# Nanobody variants against a Pontibacterium DUF934 domain-containing protein

Target, a DUF934 domain-containing protein from Pontibacterium: MPHILKNGSVQLDNWLMVAEEAAEPNSLTQGQLILPIEQWLKLQPDFEGLEHTPGFWLDAGQVTDEMEVVINAAPVVAIRFTSFTDGTGFSDASLVRETFGFTGELRATGALLPDQVPYLLRCGFDAIVLSEQKDLEQALQLLSLSAESYQGSVTSPRTPFHRRTQKLS

Starting nanobody binder, numbered sequentially along the chain: QVQLQESGGGLVQPGGSLRLSCAASGSTSEIYQMGWYRQAPGKQRELVAAILTSGVTDYADSVKGRFTISRDNAKNTVYLQMNSLKPEDTAVYYCTAGVIEGFKSYWGQGTQVTVSS

Predicted structure:
Amino acid sequence: MPHILKNGSVQLDNWLMVAEEAAEPNSLTQGQLILPIEQWLKLQPDFEGLEHTPGFWLDAGQVTDEMEVVINAAPVVAIRFTSFTDGTGFSDASLVRETFGFTGELRATGALLPDQVPYLLRCGFDAIVLSEQKDLEQALQLLSLSAESYQGSVTSPRTPFHRRTQKLS
Amino acid sequence: QVQLQESGGGLVQPGGSLRLSCAASGSTSEIYQMGWYRQAPGKQRELVAAILTSGVTDYADSVKGRFTISRDNAKNTVYLQMNSLKPEDTAVYYCTAGVIEGFKSYWGQGTQVTVSS
């Protein structure tokens, strides 16, 4: 069962990311699906009346300016990074959050490293999918070194280096 | 692979109405949204209204309540009903269609709307 880093914690992922296969209309009633974007676009007339409107995923670099309406119509948008060095997914996130004003869940998935998580969150992602539990734990530790915004508990800060820039935001 | 034919532009007095039409032909089965953009002289092109194949619509704030986008799926035609027109609505209006393959956008040649007292 995959886990996800969301809202400052590691949680079970209730969304099923569907591979590039076509989904049948009756399968759309079987939970919370994240469809490949081409399938989502094709099937969107069938979404009326569903308990869970599907989300979609696309590869980093594929977001276009004309997708504003499509993106804002989905409850979840996931950007799949194809390599750790691919910067286009960060630009996509900025376009989605800053230009389109998307308020739904914006996920990062694919070829990600835990070290990237603080930057991914800064770019506008609010959910991060990592394939290994140890990577999720490492990402959570990197975030927990932030300011005392976590309840003010100070039982044992991990390093004195944390809070360099967060004090001002 | 998609051709767009606009019609319905013209000269109208403030407070008047116009209805734009845009018919799509060619590979229309790949269309997932249609819409209208406009460009006034010296300004950037801006979204006016769009409609998805699901029926979901979106409008620019400046036209909400005055303009209505609608679609006849059988004819692959989108309409823009423009009511309570203002001089600020003067622009070239372009029909657009987004297609699934390659996420390409196709554009019409534009139709002039002039609102002048």
């Amino acid at each position: 069962m995959p886990h996800i880093l969301k809202n400052g914690s590691v949680q079970l992922d209730n969304w099923l990311m569907v591979a590039e296969e076509a989904a049948e209309p009756n399968s759309l009633t079987q939970g919370q699906l994240i469809l490949p974007i081409e399938q989502w676009l094709k099937l969107q007339p069938d979404f009326e009346g569903l308990e869970h409107t599907p989300g979609f995923w696309l590869d980093a670099g594929q977001v276009t300016d004309e997708m504003e309406v499509v993106i804002n119509a989905a409850p979840v948008v996931a950007i799949r990074f194809t390599s750790f060095t691919d910067g286009t997914g960060f630009s996509d996130a900025s376009l989605v959050r800053e230009t389109f004003g998307f308020t739904g869940e914006l996920r990062a998935t694919g070829a990600l490293l835990p070290d990237q998580v603080p930057y991914l969150l800064r770019c506008g992602f609010d959910a991060i999918v990592l394939s290994e539990q140890k990577d999720l734990e490492q990402a959570l530790q990197l975030l927990s070194l932030s300011a005392e915004s976590y309840q003010g508990s100070v039982t044992s800060p991990r390093t004195p280096f944390h809070r360099r820039t967060q004090k001002l935001s | 692979q998609v051709q767009l034919q606009e019609s319905g532009g013209g000269l109208v007095q403030p407070g008047g109405s116009l209805r734009l039409s845009c018919a799509a032909s060619g590979s229309t089965s790949e269309i997932y949204q249609m819409g209208w953009y406009r460009q006034a002289p010296g300004k950037q092109r801006e979204l006016v209204a769009a409609i998805l194949t699901s029926g979901v619509t979106d409008y620019a704030d400046s036209v909400k309540g005055r303009f209505t986008i609608s679609r006849d799926n059988a004819k692959n035609t989108v309409y823009l009903q423009m009511n309570s027109l203002k001089p600020e609505d003067t622009a070239v209006y372009y029909c657009t269609a987004g297609v699934i393959e390659g996420f390409k956008s196709y554009w019409g040649q534009g139709t002039q709307v002039t609102v002048s007292s």

All structures and outcomes reported here came from predictions, with no affinities measured.

Design 1. Binder Gln33 to Asn in CDR1 and Thr53 to Leu in CDR2 together weakened the modelled interaction. Gln33 had hydrogen-bonded to the backbone of target Glu66, whereas Asn, one methylene shorter, only grazed Glu66 and Val69. Leu53 lay against target Gln44 and Pro45 but lacked the hydrogen bond that Thr had made to Gln44. Either polar loss could have contributed, and the starting design remained the parent sequence.

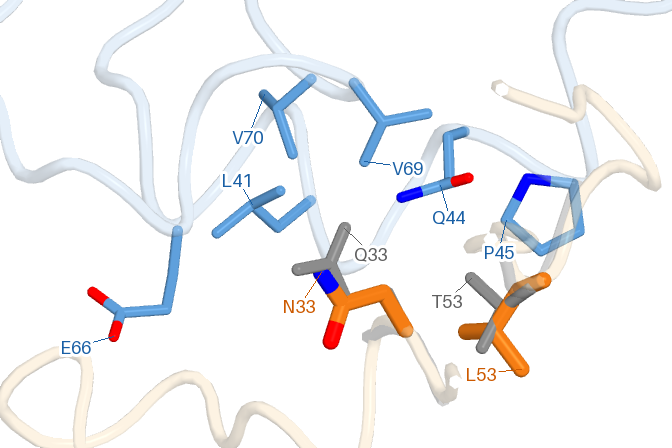
Thr53 to Leu and Gln33 to Asn near target Gln44, Pro45, Glu66 and Val69, with old side chains in gray, new ones in orange and target residues in blue. Throughout, dashed lines are the polar contacts of just the one model drawn; a bond that most other predictions lack is treated as absent in the text.

Design 2. Tyr32 to Trp in CDR1, combined with Phe103 to Val in CDR3, was strongly disfavored by the calculation. Tyr32 had rested on target Leu41 and Val70, and Phe103 had covered target Ile37, Glu38, Leu41, Gln62 and Met67. Enlarging one side chain while shrinking the other may have spoiled the fit to this largely nonpolar surface. However, the variant could not be placed reliably, so its contacts were unknown.

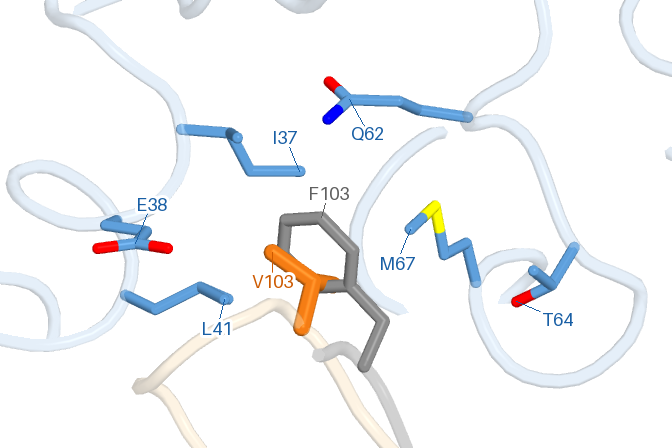
Phe103 to Val, shown with target Ile37, Glu38, Leu41, Gln62 and Met67.

Design 3. With Phe103 to Leu alone, the modelled interaction got stronger. Leu retained the contacts with target Ile37, Gln62 and Met67 and gave up Glu38 and Leu41. Elsewhere, binder Leu52 gained contact with target Gln44, while binder Thr53 lost its hydrogen bond to that residue. The smaller aliphatic side chain may have fitted more comfortably than the ring, despite covering less of the target. This design became the parent sequence.

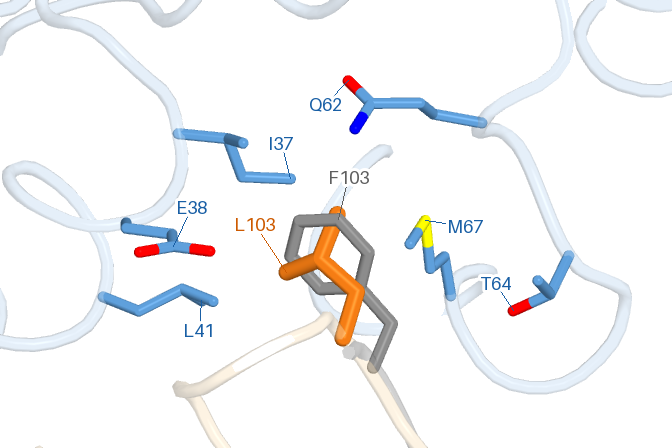
Phe103 to Leu beside target Ile37, Glu38, Leu41, Gln62 and Met67.

Design 4. The CDR3 mutations Leu103 to Tyr and Ser105 to Arg made the modelled interaction much weaker. Tyr103 reached target Glu38 and Leu41 but left Gln62. Where Ser105 had simply rested against target Glu66, Arg added a salt bridge and a hydrogen bond to its backbone. Although binder Thr53 regained its bond to target Gln44, binder Ser54 lost its bonds there, and binder Gln33 lost its bond to target Glu66. These losses may have outweighed the new charge pair.

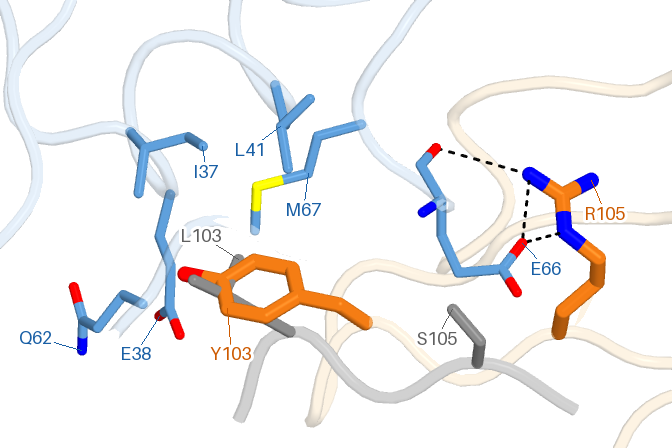
Leu103 to Tyr and Ser105 to Arg, with target Ile37, Glu38, Leu41, Gln62 and Glu66.

Design 5. The calculation disfavored Thr53 to Ser in CDR2 paired with Ile100 to Leu in CDR3. Position 53 made only glancing contact before and after. Ile100 had spanned Glu38, Leu41 and Lys42 on a target helix, and Leu kept just the latter two. Moving the side-chain branch outward may have loosened this packing, although the mutations were not tested separately.

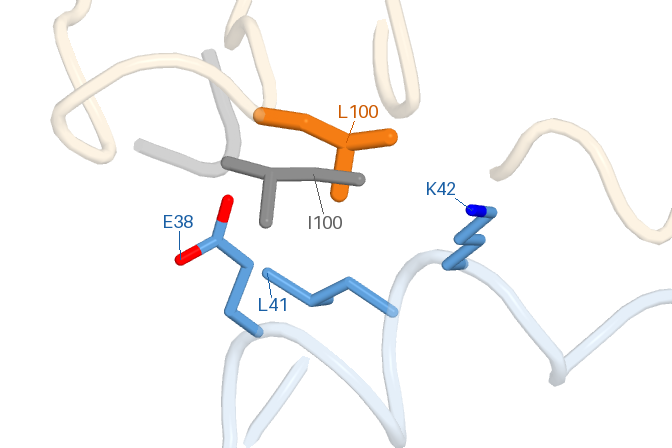
Ile100 to Leu against target Glu38, Leu41 and Lys42.

Design 6. Ala50 to Val and Asp58 to Trp, both in CDR2, strengthened the modelled interaction. Both positions still touched target Val69, now with more nonpolar surface, and replacing Asp58 removed a negative charge close to target Glu68. Either effect could have helped. The hydrogen bonds to target Gln44 also rearranged, with binder Thr53 and the Tyr32 backbone joining and the Ser54 backbone dropping out. Both mutations were carried into the parent sequence.

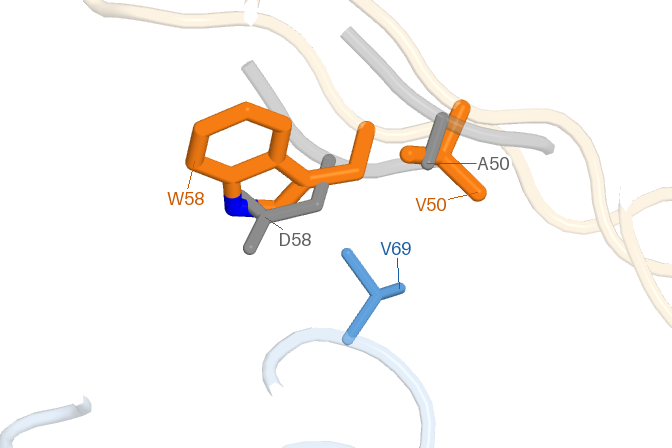
Asp58 to Trp and Ala50 to Val around target Val69.

Design 7. When Ile100 to Leu was combined with Leu103 to Phe, the modelled interaction got far weaker. Leu100 held only target Leu41, losing Glu38 and Lys42, while Phe103 spread onto target Glu38 and Leu41 and left Gln62. Binder Ser105 and the framework residue Trp107 both lost contact with target Glu66, suggesting that the disturbance extended along CDR3 and beyond it.

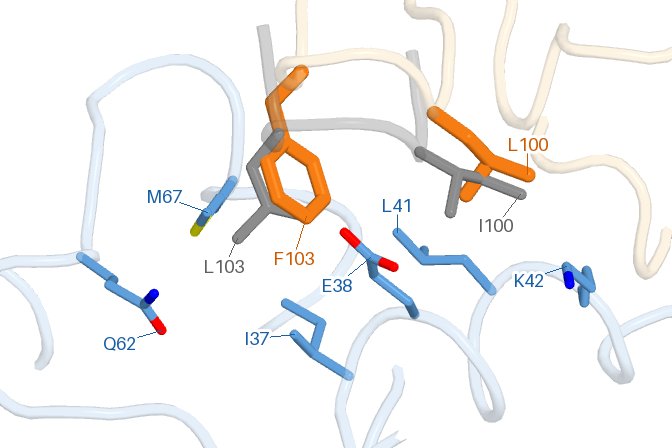
Leu103 to Phe and Ile100 to Leu, with target Ile37, Glu38, Leu41, Lys42 and Gln62.

Design 8. Trp58 to Ile together with Leu103 to Phe was heavily disfavored by the calculation. Ile58 preserved the contact with target Val69, and Phe103 exchanged target Gln62 for Leu41. The binder shifted, and target Glu66 lost both its hydrogen bond from binder Gln33 and its contact with binder Trp107. The result agreed with the earlier preference for Leu over Phe, but Ile58 may have shared the cost.

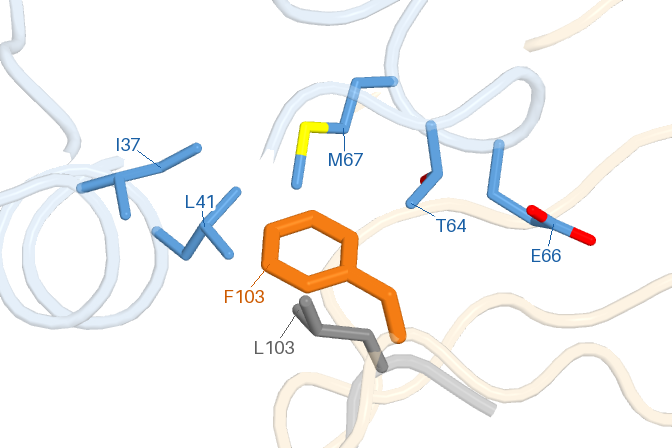
Leu103 to Phe near target Ile37, Leu41, Glu66 and Met67, with the old binder superimposed on the new pose.

Design 9. Ile100 to Met and Leu103 to Ile gave a much weaker modelled interaction. Met100 kept target Leu41 and Lys42 but not Glu38, and Ile103 touched target Leu41 in place of Gln62. Binder Trp107 again came away from target Glu66. Because both replacements were hydrophobic, the outcome suggested that side-chain shape mattered in this part of CDR3.

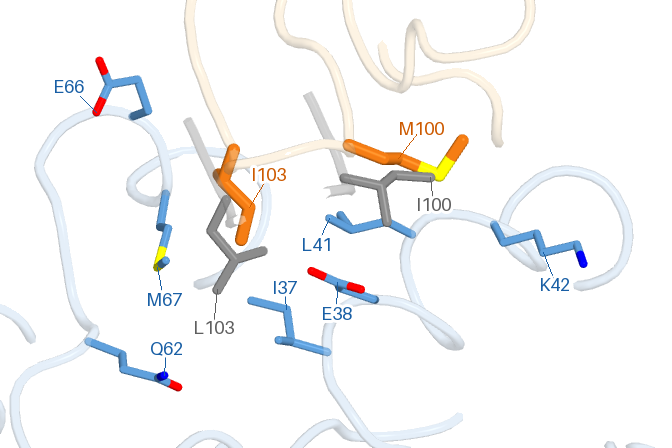
Leu103 to Ile and Ile100 to Met among target Ile37, Glu38, Leu41, Lys42, Gln62 and Met67.

Design 10. Glu30 to Asp in CDR1, with Trp58 to Gln in CDR2, was favored by the calculation. Neither residue at position 30 contacted the target consistently. Gln58 stayed against target Val69 and added packing and a hydrogen bond with Glu68, whose carboxylate suits a neutral amide donor. Binder Leu52 gained target Val70, and the binder's Ser54 backbone bonded to target Gln44 again as its Tyr32 and Thr53 let go. Gln58 offered the more direct explanation, though this pairing did not isolate it. Both mutations entered the parent sequence.

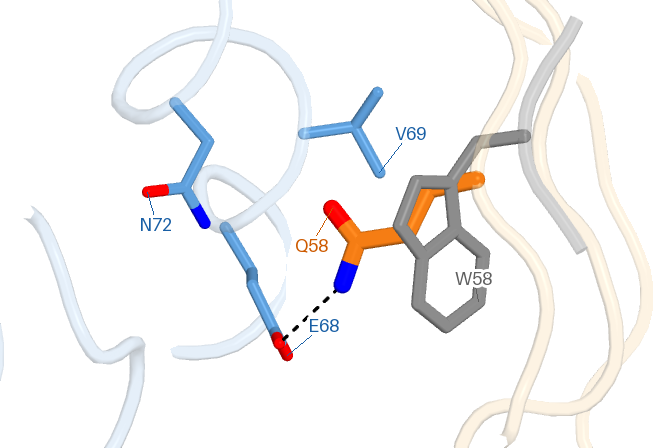
Trp58 to Gln beside target Glu68, Val69 and Asn72.

Design 11. The single mutation Gln58 to Asp weakened the modelled interaction. Asp still touched target Val69 but no longer engaged Glu68, and the backbone of binder Ser54 lost its bond to target Gln44. This comparison supported a contribution from Gln58 itself, plausibly because the shorter, negatively charged Asp could not donate a hydrogen bond to the target's acidic side chain.

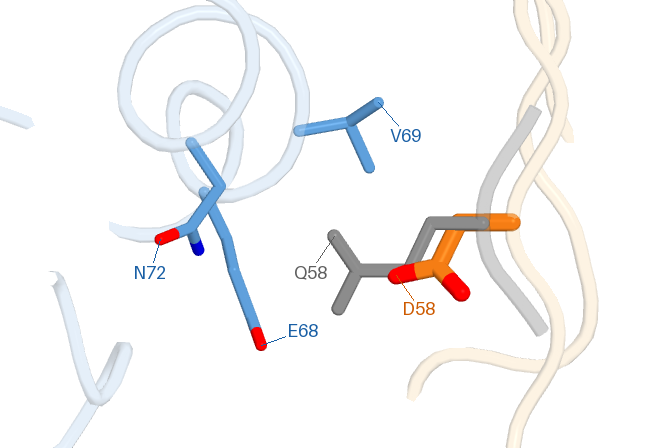
Gln58 to Asp beside target Glu68, Val69 and Asn72.

Design 12. The calculation strongly disfavored Ser54 to His in CDR2 combined with Ile100 to Glu. Ser54 had bonded to target Gln44 through both backbone and hydroxyl, whereas His only rested on target Pro45. Glu100 scarcely reached target Leu41, and the binder adopted a different pose. Likely causes included the loss of the small polar residue and the introduction of an acid where Ile had lain against target Leu41 and Glu38.

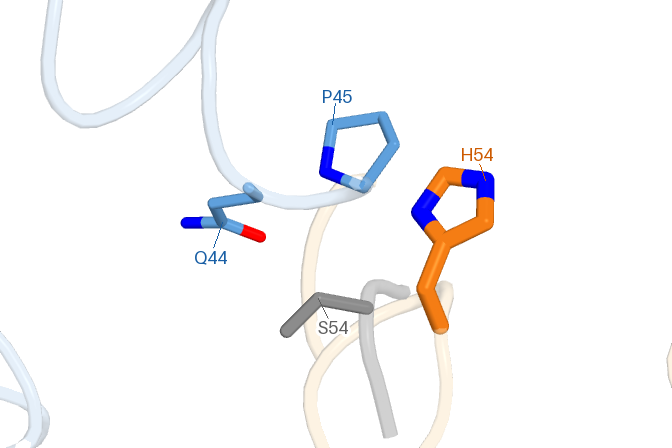
Ser54 to His near target Gln44 and Pro45, with the old binder superimposed on the new pose.

Design 13. Leu103 to Pro left the modelled interaction weaker. Pro kept target Ile37 and Met67 but traded Gln62 for Leu41. The backbone of binder Gly102 gained a hydrogen bond to target Glu38, while binder Ser54 lost its backbone bond to target Gln44 and binder Gln58 its packing against target Glu68. The rigid ring may have reshaped CDR3 enough to affect the seating of CDR2.

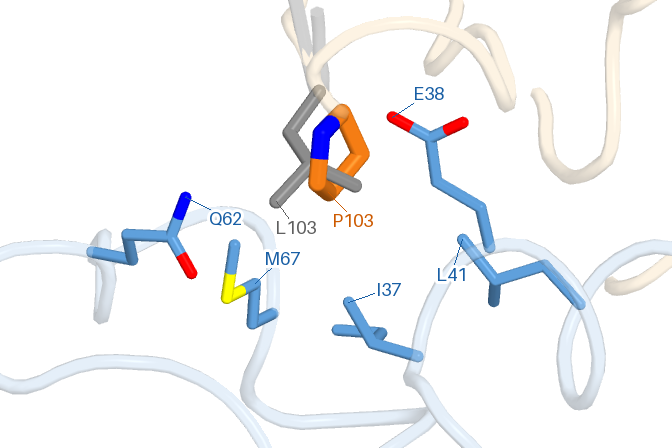
Leu103 to Pro, shown with target Ile37, Glu38, Leu41, Gln62 and Met67.

Design 14. Gln33 to Arg and Ser105 to Lys were jointly disfavored by the calculation. Arg33 preserved the hydrogen bond to the backbone of target Glu66 and also packed against that residue, while Lys105 added a salt bridge to it. Binder Gln58 gained a bond to the backbone of target Val69. However, binder Leu103 lost target Gln62 and Met67, and binder Ser54 lost its backbone bond to target Gln44. Accommodating two long, basic side chains may have cost more than the charge pairing returned.

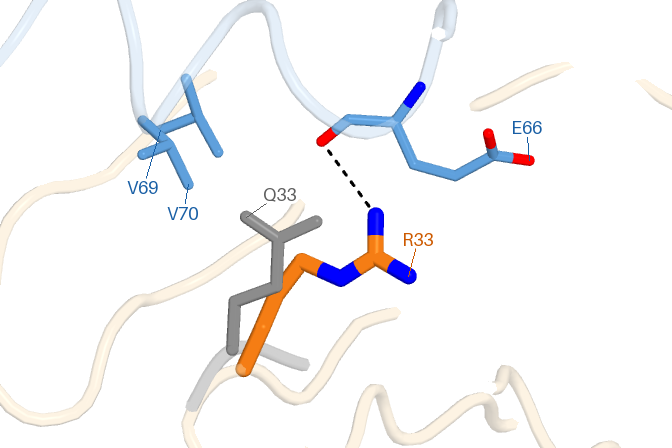
Gln33 to Arg next to target Glu66, Val69 and Val70.

Design 15. With Val50 to Leu and Ile100 to Met, the modelled interaction became much weaker. Position 50 moved from target Val69 to Ala73, about one helical turn away, and Met100 merely brushed target Leu41. In the shifted pose, binder Leu52 lost target Val70 and binder Ser54 lost its backbone bond to target Gln44. Either longer side chain could have displaced the binder.

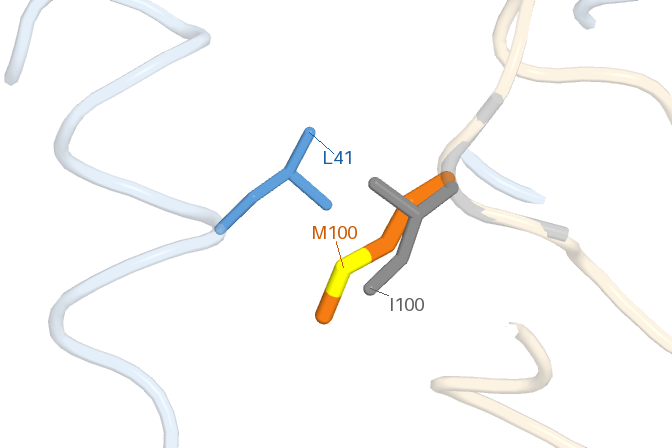
Ile100 to Met near target Leu41, with the old binder superimposed on the new pose.

Design 16. Gln58 to Asp plus Ile100 to Leu was strongly disfavored by the calculation. Asp58 again failed to engage target Glu68, and binder Leu52 lost target Val70. The penalty exceeded that of Asp58 alone, pointing to an added cost from Leu100. The contacts at that position did not explain it, since Leu still touched target Glu38, Leu41 and Lys42.

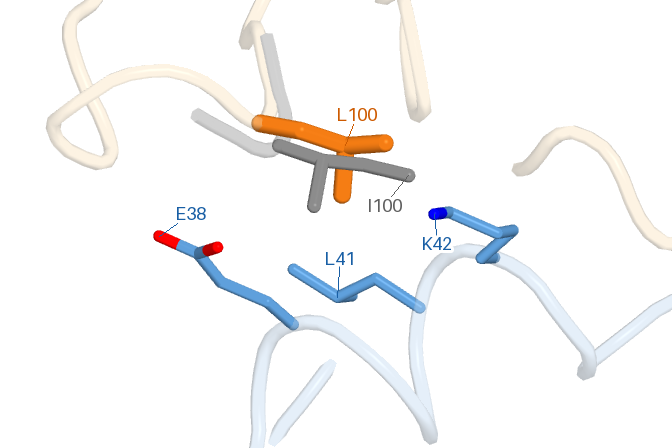
Ile100 to Leu alongside target Glu38, Leu41 and Lys42.

Design 17. Leu103 to Tyr, made on its own, weakened the modelled interaction. Tyr hydrogen-bonded to target Glu38 and exchanged Gln62 for Leu41, and the pose shifted. In the binder framework, Tyr37 bonded to target Asn72, and the binder's own Gln44 to the backbone of target Glu98. Binder Gln33 gave up its bond to target Glu66 and settled on target Val69, which binder Val50 and Leu52 no longer touched. The bulky ring appeared to gain new bonds at the expense of existing packing.

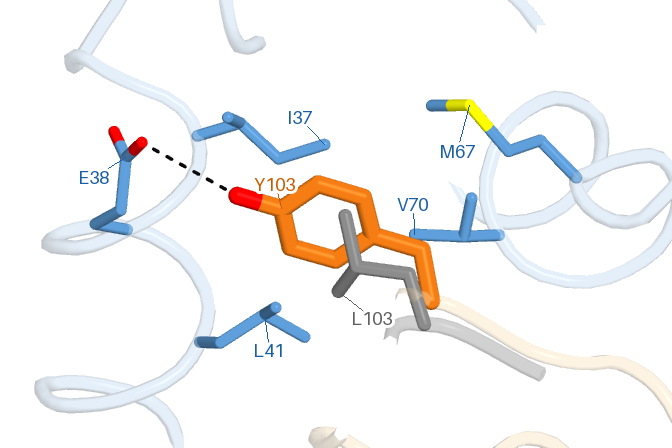
Leu103 to Tyr near target Ile37, Glu38, Leu41 and Met67, with the old binder superimposed on the new pose.

Design 10 ranked best overall, carrying Glu30 to Asp, Ala50 to Val, Asp58 to Gln and Phe103 to Leu relative to the start. Its modelled interaction was far stronger than that of the starting design, and its interface was predicted with confidence.

Final sequence: QVQLQESGGGLVQPGGSLRLSCAASGSTSDIYQMGWYRQAPGKQRELVAVILTSGVTQYADSVKGRFTISRDNAKNTVYLQMNSLKPEDTAVYYCTAGVIEGLKSYWGQGTQVTVSS

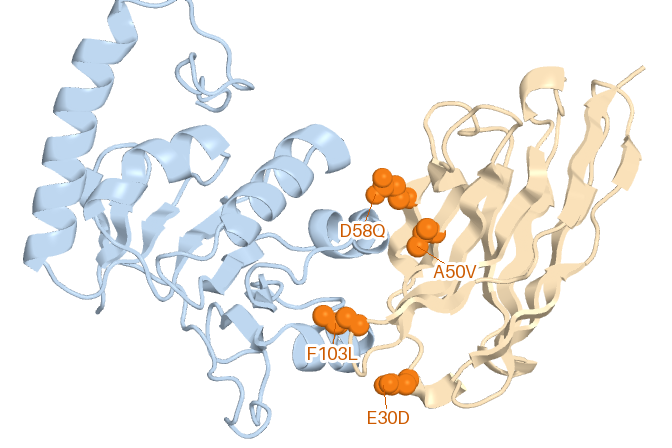
The whole final complex, with the target in pale blue, the binder in pale orange and side chains that differ from the start as orange spheres.

Overall, the predictions favored closely fitted aliphatic side chains against the target helices, supported by neutral hydrogen-bonding groups. In CDR3, they preferred Ile100 against target Glu38, Leu41 and Lys42, and Leu103 against target Ile37, Gln62 and Met67. Binder Tyr32, Val50 and Leu52 covered the nonpolar surface of target Leu41, Val69 and Val70, although their individual contributions were not isolated. The favored polar arrangement paired binder Gln58 with target Glu68, the small binder Ser54 with target Gln44, and binder Gln33 with the backbone of target Glu66, a residue also touched by binder Ser105 and Trp107.

Single mutations argued for avoiding Asp at binder position 58 and aromatic residues or Pro at 103. The evidence elsewhere came from paired mutations, but every design that replaced Ile100 or put a basic residue at 105 was disfavored. An added salt bridge or hydrogen bond was not enough in itself, and the calculation tended to favor designs that kept all three loops seated on the target.